# Fitting a Minibinder to the Loops of Nicotinamidase

How can a helix grip a surface made mostly of loops? This site on an Actinomycetes nicotinamidase mixes exposed backbone, hydrophobic side chains and charges, so a binder must balance burying carbon against finding partners for polar groups. All structures and outcomes here are computed, not measured in a laboratory.

Target: MRALIIVDVQNDFCPGGALGTGRGDEVAAMIGNYQVSELAEQNAYAHVVATQDWHIEPGGHFSDNPDFIDSWPRHCVADTDGARLHGAVKTDRIDAFFRKGEYEAAYSGFEGRAEGVPLADWLRERGVTKFDVVGIATDHCVRATVLDGLQAGFEVRVLTGMCAAVDNARGDAALEEMEDAGAELV

Starting binder: GRRRRRRRYSEEEERRFRFAQVYNYGQNYLQRLQRKFENGEFDEEFEEIKKMLETLLDRMKEYAGEDDPRYKDFKKKFEKIAELADQ

Computed backbone of the complex, before any changes:
């Protein structure tokens, strides 16, 4: 069975947020429209899930003098507007929400848990062997989720038109890396 | 054992990617600062955005050098807003 994974489409990763992407709002709207589209129905998703950065006290992941490599400004703080999914995402059409990074840095959706269940276990328990990925950011959390999914033995497709990069050149390099690792770029 | 991930980038390419990242975040913060300036919103958030832009400028300089024209242009735009806000 195939799942759709919506990666980190959160207000802090969209324009006006602490780590905003230029296309975050556009991609969120595209994803919301896709969730109810005939195209999504044709892909026969058994499950649709989302991942979220959800930081409580992530240690050195936050810094007042970030390097934007290993340390970042405060973002996606638990129970804040920044951590909420963008309003365009159809949350009533999402089966589970996998939160990551409560007490440490986390990038991959596979570091996330829904009611204590890790994403890989949740998917396998439901007979999922393959998934499609959309979300933010192509060069960061999307990249990490795709590479981890492939390493965990899933077949992965990346719906590139519904992924937003922080930087387009870095995003293109990340997509090439994902494809070299075995992902299908759609 | 497992193979290490293939390295794709030289040190110079890595610096270019790091610059591009902080430059893009910088553009978002600069737009936020500009919007607050135009609205006359000189609150705590305005000062926080200003401090973040100073950090981002330091990173741009570190990754691309002070002679990079994108760094110079960004710095000029930021300093213009900061100067006007002090009037």
């Amino acid at each position: 069975m195939r799942a759709l994974i919506i990666v980190d489409v959160q207000n802090d990763f969209c324009p006006g947020g602490a780590l905003g992407t230029g296309r975050g709002d556009e991609v969120a709207a595209m994803i919301g429209n896709y969730q109810v589209s005939e195209l999504a129905e044709q892909n026969a998703y058994a499950h649709v899930v989302a991942t979220q950065d959800w930081h409580i006290e992530p240690g050195g992941h936050f810094s007042d003098n970030p390097d934007f490599i290993d340390s970042w400004p405060r973002h996606c703080v638990a129970d804040t507007d920044g951590a909420r999914l963008h309003g365009a995402v159809k949350t009533d059409r999402i089966d589970a929400f996998f939160r990551k990074g409560e007490y440490e840095a986390a990038y991959s959706g596979f570091e996330g848990r829904a009611e204590g269940v890790p994403l890989a276990d949740w998917l396998r328990e439901r007979g999922v062997t393959k998934f499609d990925v959309v979300g933010i950011a192509t060069d960061h959390c999307v990249r990490a989720t795709v590479l981890d999914g492939l390493q965990a033995g899933f077949e992965v497709r990346v719906l590139t038109g519904m992924c937003a990069a922080v930087d387009n050149a870095r995003g293109d390099a990340a997509l090439e890396e994902m494809e070299d690792a075995g992902a299908e770029l759609v | 054992g497992r193979r290490r991930r293939r390295r794709r980038y030289s040190e110079e390419e890595e610096r270019r990617f790091r610059f591009a990242q902080v430059y893009n975040y910088g553009q978002n913060y600069l737009q936020r600062l500009q919007r607050k300036f135009e609205n006359g919103e000189f609150d705590e958030e305005f000062e926080e955005i200003k401090k973040m832009l100073e950090t981002l400028l330091d990173r741009m300089k570190e990754y691309a050098g002070e002679d990079d024209p994108r760094y110079k242009d960004f710095k000029k735009k930021f300093e213009k807003i900061a100067e006007l806000a002090d009037q």

Each round mutates the running best, initially the starting binder. Mutated residues belong to the binder, and the partners they touch belong to the target.

## Round 1

Problem: Binder Phe17 rests on target Arg170, and Arg18 on Ile69. Arg32 touches Gly16 and hydrogen-bonds to Gly17's backbone. Is Phe17→Trp/Arg18→Gln/Arg32→His predicted to bind more strongly or more weakly than the running best?

Solution: Far more weakly. No reliable pose emerges, so contacts cannot tell us why.

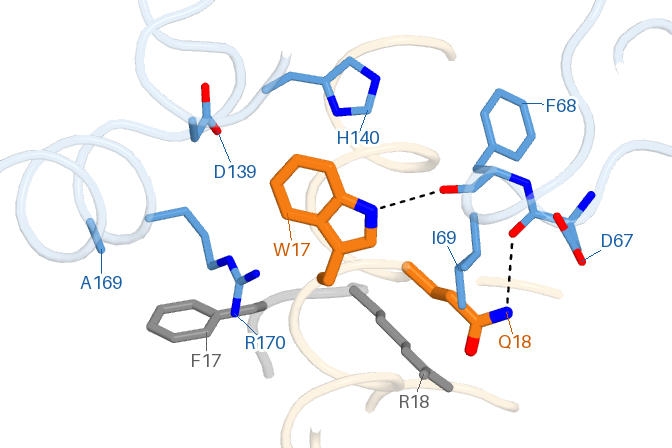
Phe17→Trp/Arg18→Gln, old side chains gray and new orange, with target residues including Ile69 and Arg170 in blue. The close-ups each come from a single predicted structure, whose polar contacts are dashed; the text follows the consensus of the predictions, so the two can differ.

## Round 2

Problem: Binder Tyr25 lies against Leu19, Phe68, Trp72 and Val166, while Asn28 hydrogen-bonds to Gly20's backbone. Is the modelled effect of Tyr25→Ile/Asn28→Leu on affinity enhancing, neutral or detrimental?

Solution: Neutral, so the running best stays. Ile25 keeps only Phe68 and Val166, but Leu28 spreads over target Pro15, Gly20, Thr21 and Gly22. Packing gained may offset packing lost.

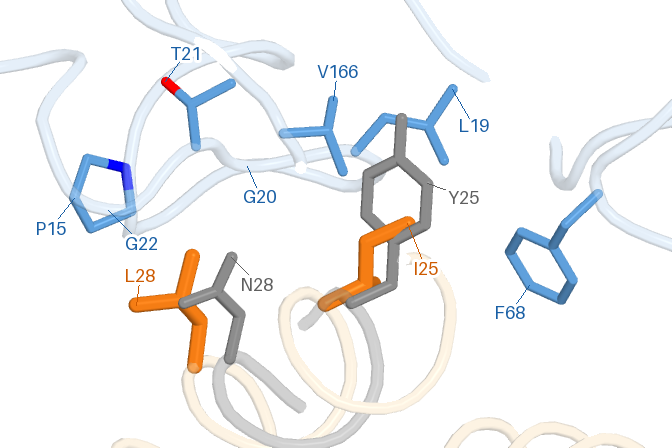
Tyr25→Ile/Asn28→Leu with target Gly20, Phe68 and Val166.

## Round 3

Problem: Binder Gln21 hydrogen-bonds to His140, Arg170 and Phe68's backbone, and Tyr29 to Ala18's backbone. Thr55 grazes Asn65 and Pro66. With Gln21→Met/Tyr29→Leu/Thr55→His, should we expect improvement?

Solution: No, expect a steep decline. The pose shifts, Met21 meets hydrophobic residues, Leu29 loses contact, and His55 bonds to Asn65 and Pro66. The lost hydrogen bonds may have positioned the first helix, though no mutation is tested alone.

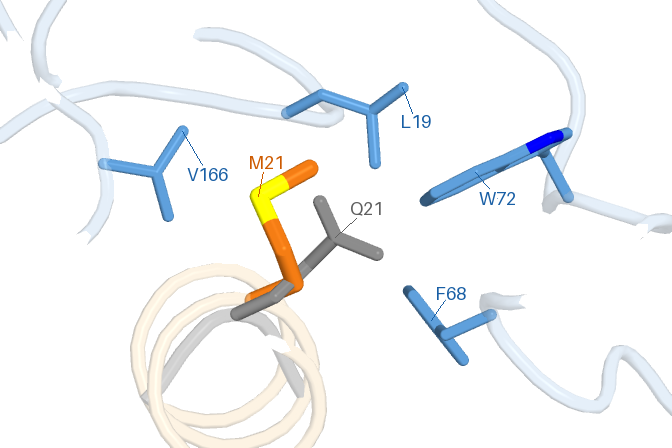
Gln21→Met with target Leu19, Phe68, Trp72 and Val166, the old binder overlaid on the new pose.

## Round 4

Problem: Binder Asn24 touches Val166 and hydrogen-bonds to Asp167, while Tyr25 covers the hydrophobic patch around Trp72. Say we engineer Asn24→Tyr/Tyr25→Trp: gain, loss or no real change in predicted binding?

Solution: Loss. Tyr24 bonds to Gly20's backbone instead of Asp167, Trp25 misses Trp72, and the binder moves. Together, the larger side chains probably overfill the space.

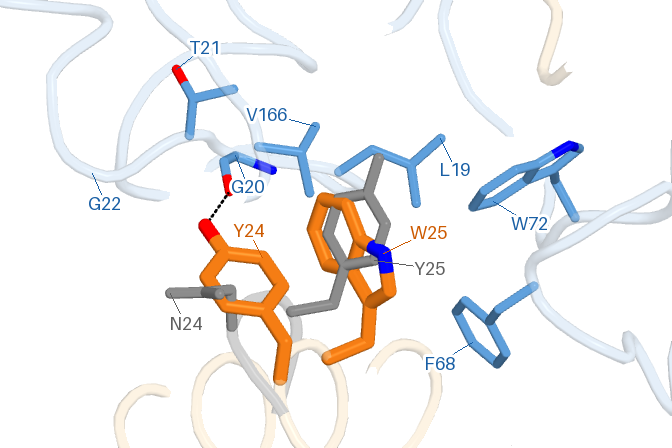
Asn24→Tyr/Tyr25→Trp with target Gly20, Trp72 and Val166.

## Round 5

Problem: Arg6, in a binder loop, has no lasting target contact. Is Arg6→Ile predicted to make a stronger or weaker binder?

Solution: Neither, and it is not kept. Ile6 also finds no partner, which likely explains the indifference.

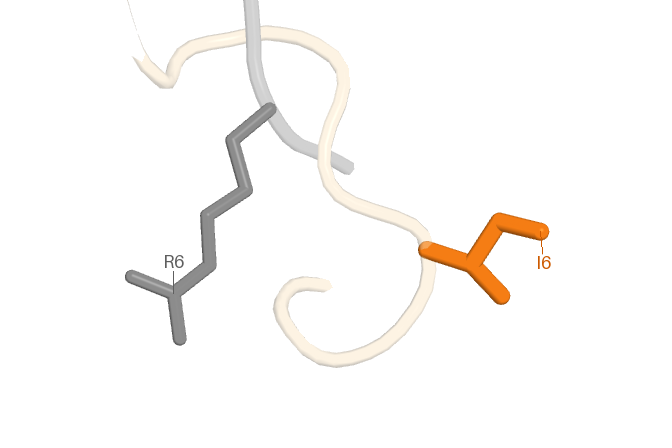
Arg6→Ile, the old binder overlaid on the new pose, with no target residue near enough to draw.

## Round 6

Problem: Binder Phe17 leans on Arg170, and Asn28 bonds to Gly20's backbone. How would you classify the computed effect of Phe17→Gln/Asn28→Ile on affinity?

Solution: Strongly detrimental. Both keep their neighbours, but Ile28's side chain cannot hydrogen-bond, and binder Ala20 and Asn24 lose packing. Since leucine was tolerated at 28 in round 2, isoleucine's branching near the backbone may matter, as may the change at 17.

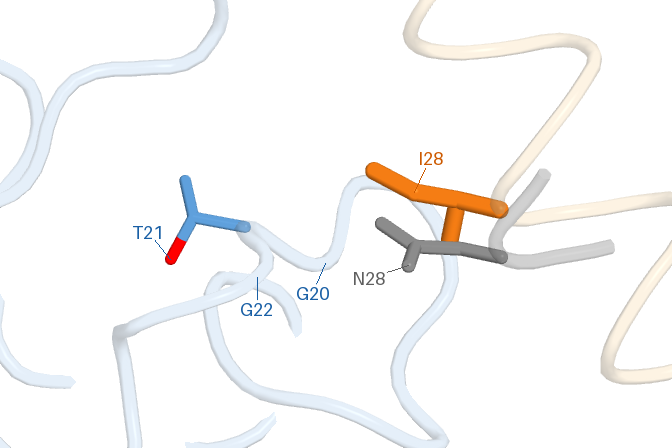
Asn28→Ile with target Gly20, Thr21 and Gly22.

## Round 7

Problem: Binder Arg2 has no steady partner, Phe17 touches Arg170, and Arg32 holds Gly16 and Gly17. Should we expect Arg2→Asn/Phe17→Gln/Arg32→His to improve the binder?

Solution: No, expect no meaningful change, and the running best stands. His32 only brushes Gly16, while Gln17 hydrogen-bonds to Arg170, perhaps compensating. This tolerance of Gln17 casts suspicion on Ile28 in round 6.

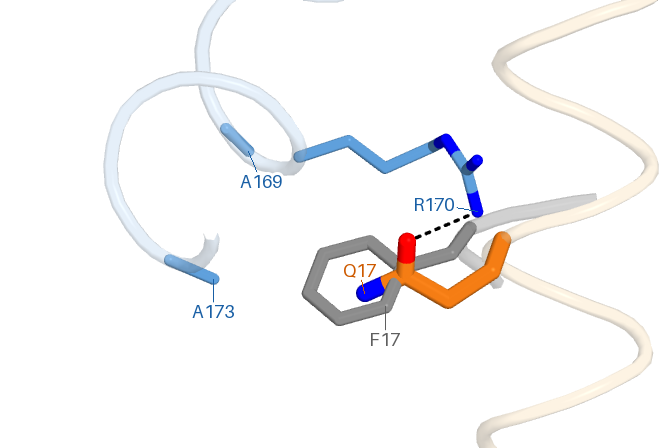
Phe17→Gln with target Ala169, Arg170 and Ala173.

## Round 8

Problem: On the binder's second helix, Arg59 touches Asp67 and bonds to the backbones of Asn65 and Pro66. Elsewhere, Arg32 holds Gly16 and Gly17, and Arg8 lacks a steady partner. Say we make Arg8→Asn/Arg32→Ser/Arg59→Phe: gain, loss or no real change?

Solution: A predicted loss. Asn8 stays unengaged, Ser32 skims Gly16, and Phe59 merely touches Asp67, whose backbone loses its bond from binder Tyr63. A phenyl ring cannot replace arginine's hydrogen bonds, which plausibly contributes.

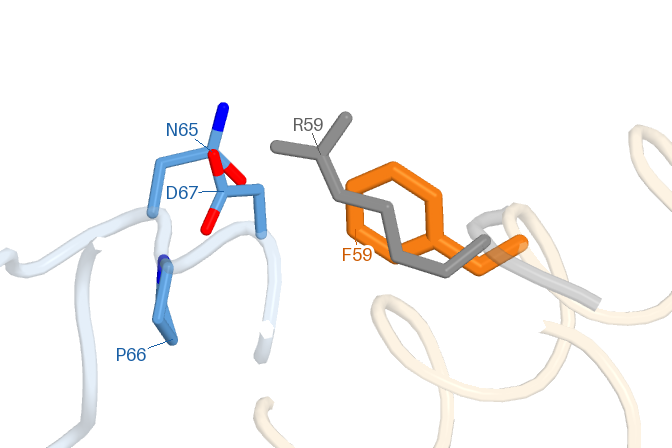
Arg59→Phe with target Asn65, Pro66 and Asp67.

## Round 9

Problem: Thr55, also on the binder's second helix, scarcely reaches Asn65 and Pro66. Is Thr55→Val predicted to bind more strongly or more weakly?

Solution: More strongly, and it becomes the running best. Val55 settles against both residues, while binder Asn28 switches its backbone bonding from Gly20 to Gly16 and Gly17. Trading hydroxyl for methyl likely suits the proline ring without adding bulk.

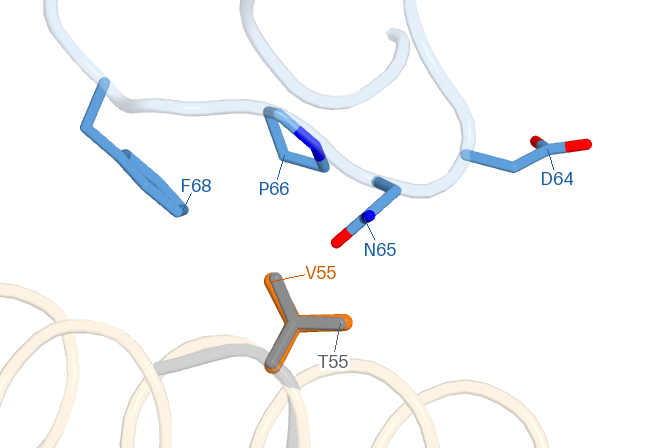
Thr55→Val with target Asn65 and Pro66.

## Round 10

Problem: Binder Arg32 now bonds to the backbones of Gly16 and Gly17, Tyr63 bonds to that of Asp67, and Arg6 remains free. Is Arg6→Asn/Arg32→Ser/Tyr63→Asp enhancing, neutral or detrimental to modelled affinity?

Solution: Detrimental. Ser32 hardly meets Gly16, and neither Asn6 nor Asp63 holds the target. Ser32 and Asp63 are probably too short, and target Asp67 may repel the new carboxylate.

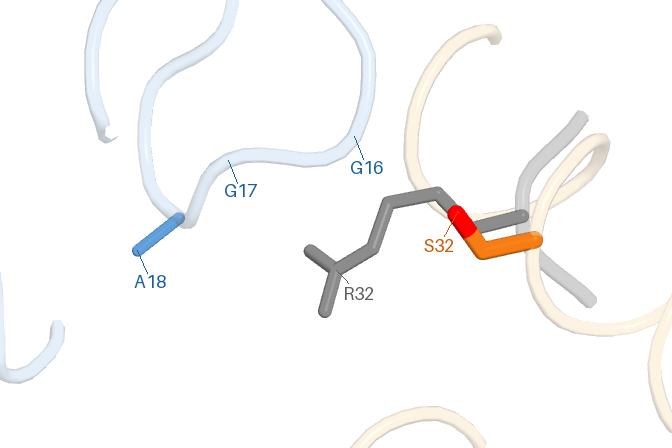
Arg32→Ser with target Gly16, Gly17 and Ala18.

## Round 11

Problem: Binder Arg18 rests on Ile69, Leu56 rests on Phe68, and Arg32 bonds to Gly16 and Gly17. If we introduce Arg18→Thr/Arg32→Met/Leu56→Met, should we expect improvement?

Solution: Yes, improvement is expected, and all three carry forward. Thr18, Met32 and Met56 touch Ile69, Gly16 and Phe68 respectively. Arg32's hydrogen bonds appear dispensable when packing remains, but the contacts do not explain the gain.

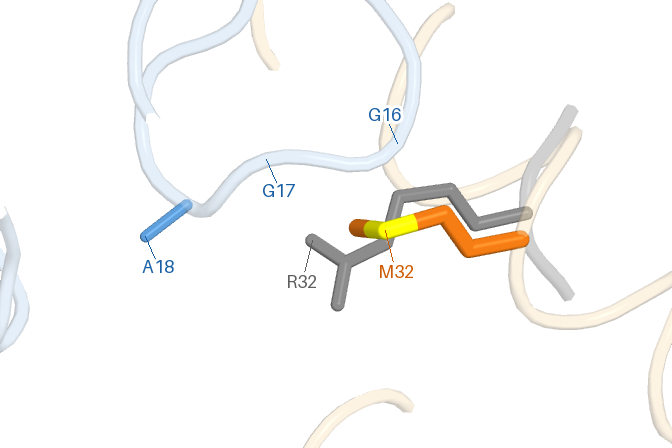
Arg32→Met with target Gly16, Gly17 and Ala18.

## Round 12

Problem: Binder Gln21 now touches Trp72 and Val166 and bonds to His140 and Phe68's backbone. Tyr25 still covers Leu19, Phe68, Trp72 and Val166. Say we engineer Gln21→Thr/Tyr25→Phe: gain, loss or no real change?

Solution: A predicted gain, giving a new running best. Binder Thr21 hydrogen-bonds to Arg170, and Phe25 keeps the whole patch while adding Gly20. Shedding the ring's hydroxyl may make burial easier, though either mutation could be responsible.

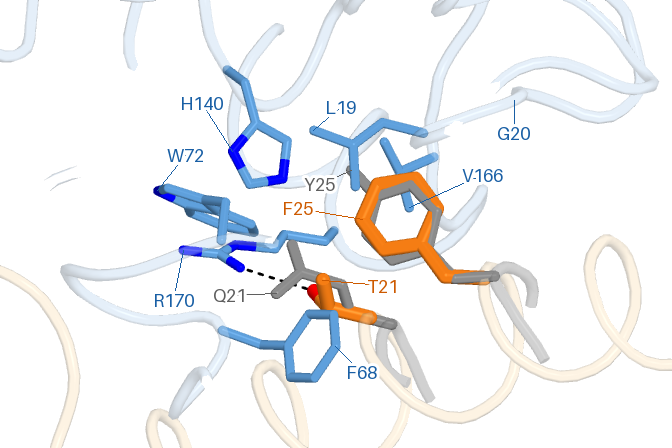
Gln21→Thr/Tyr25→Phe with target Leu19, Phe68, Trp72, Val166 and Arg170.

## Round 13

Problem: Binder Thr18 touches Ile69, Val22 touches Phe68, and Val55 meets Asn65 and Pro66. Is Thr18→Met/Val22→Met/Val55→Gln predicted to be stronger or weaker than the running best?

Solution: Much weaker. The methionines keep the same partners, but Gln55 loses Pro66, the pose shifts, and binder Tyr63 loses its bond to Asp67. Longer side chains may crowd this target loop.

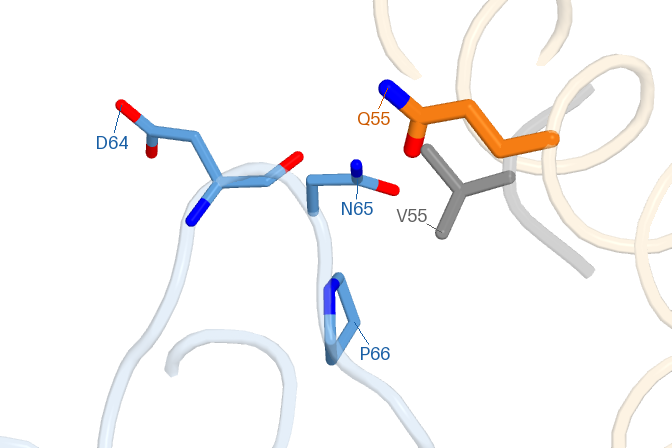
Val55→Gln with target Asp64, Asn65 and Pro66.

## Round 14

Problem: Binder Arg8 now touches Glu177 and forms a salt bridge with Asp180, while Met52 lies on Pro66 and Pro73. How would you classify the computed effect of Arg8→Asn/Met52→Glu on affinity?

Solution: Detrimental. Asn8 disengages, and Glu52 only grazes Pro73. Losing the salt bridge and offering a charge to nonpolar proline rings could both contribute.

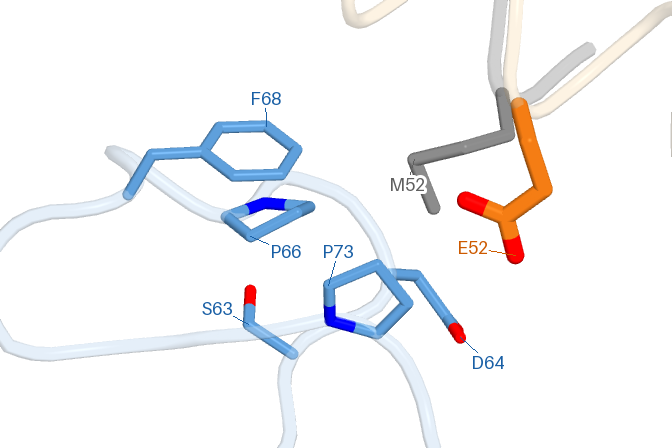
Met52→Glu with target Pro66, Phe68 and Pro73.

## Round 15

Problem: Binder Asn24 bonds to Asp167 and Val166's backbone, and Asn28 to the backbones of Gly16 and Gly17. Should we expect Asn24→Tyr/Asn28→Gln to improve the binder?

Solution: No, expect a sharp decline. Tyr24 bonds to target Gly22's backbone, Gln28 scarcely reaches Gly20, and in the shifted pose binder Phe25 loses Gly20 and Trp72. The short amides probably fit a spacing that these longer residues cannot.

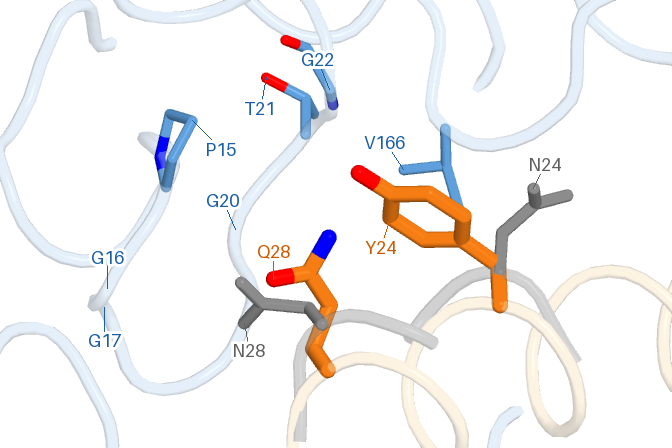
Asn24→Tyr/Asn28→Gln with target Gly16, Gly17, Gly20, Gly22 and Val166.

## What the target wants

The overall best comes from round 12. It carries Arg18→Thr/Gln21→Thr/Tyr25→Phe/Arg32→Met/Thr55→Val/Leu56→Met and is predicted to bind far better than the start.

Final binder: GRRRRRRRYSEEEERRFTFATVYNFGQNYLQMLQRKFENGEFDEEFEEIKKMLEVMLDRMKEYAGEDDPRYKDFKKKFEKIAELADQ

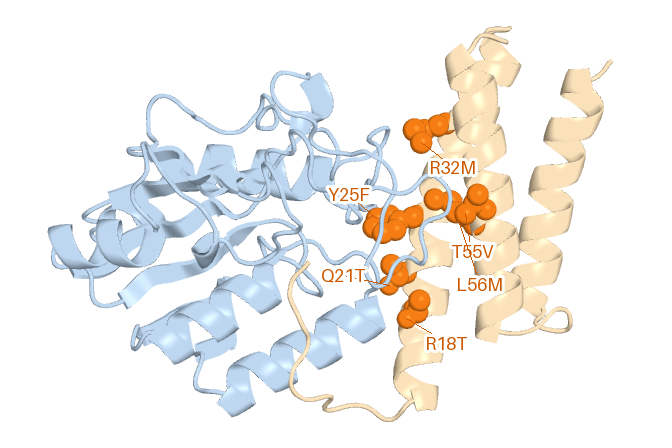
The final complex, target pale blue and binder pale orange, with mutated side chains as orange spheres.

The predictions favor a closely fitted nonpolar core. Binder Phe25 covers target Leu19, Phe68, Trp72 and Val166, while binder Val22 and Met56 also meet Phe68. Binder Met52 and the compact Val55 cover target Pro66. Among the retained mutations, only Thr55→Val shows its benefit in isolation.

Around that core, they favor polar groups of suitable reach: binder Asn24 for target Val166 and Asp167, Asn28 for Gly16 and Gly17, Thr21 for Arg170, and Tyr29, Arg59 and Tyr63 for exposed loop backbone. Binder position 32 does well with a side chain long enough to rest on Gly16, and 18 needs no charge beside Ile69.

Judging from combined mutations, the predictions disfavor bulk at binder position 24, isoleucine or glutamine at 28, serine at 32, larger polar residues at 55, and acids at 52 or 63.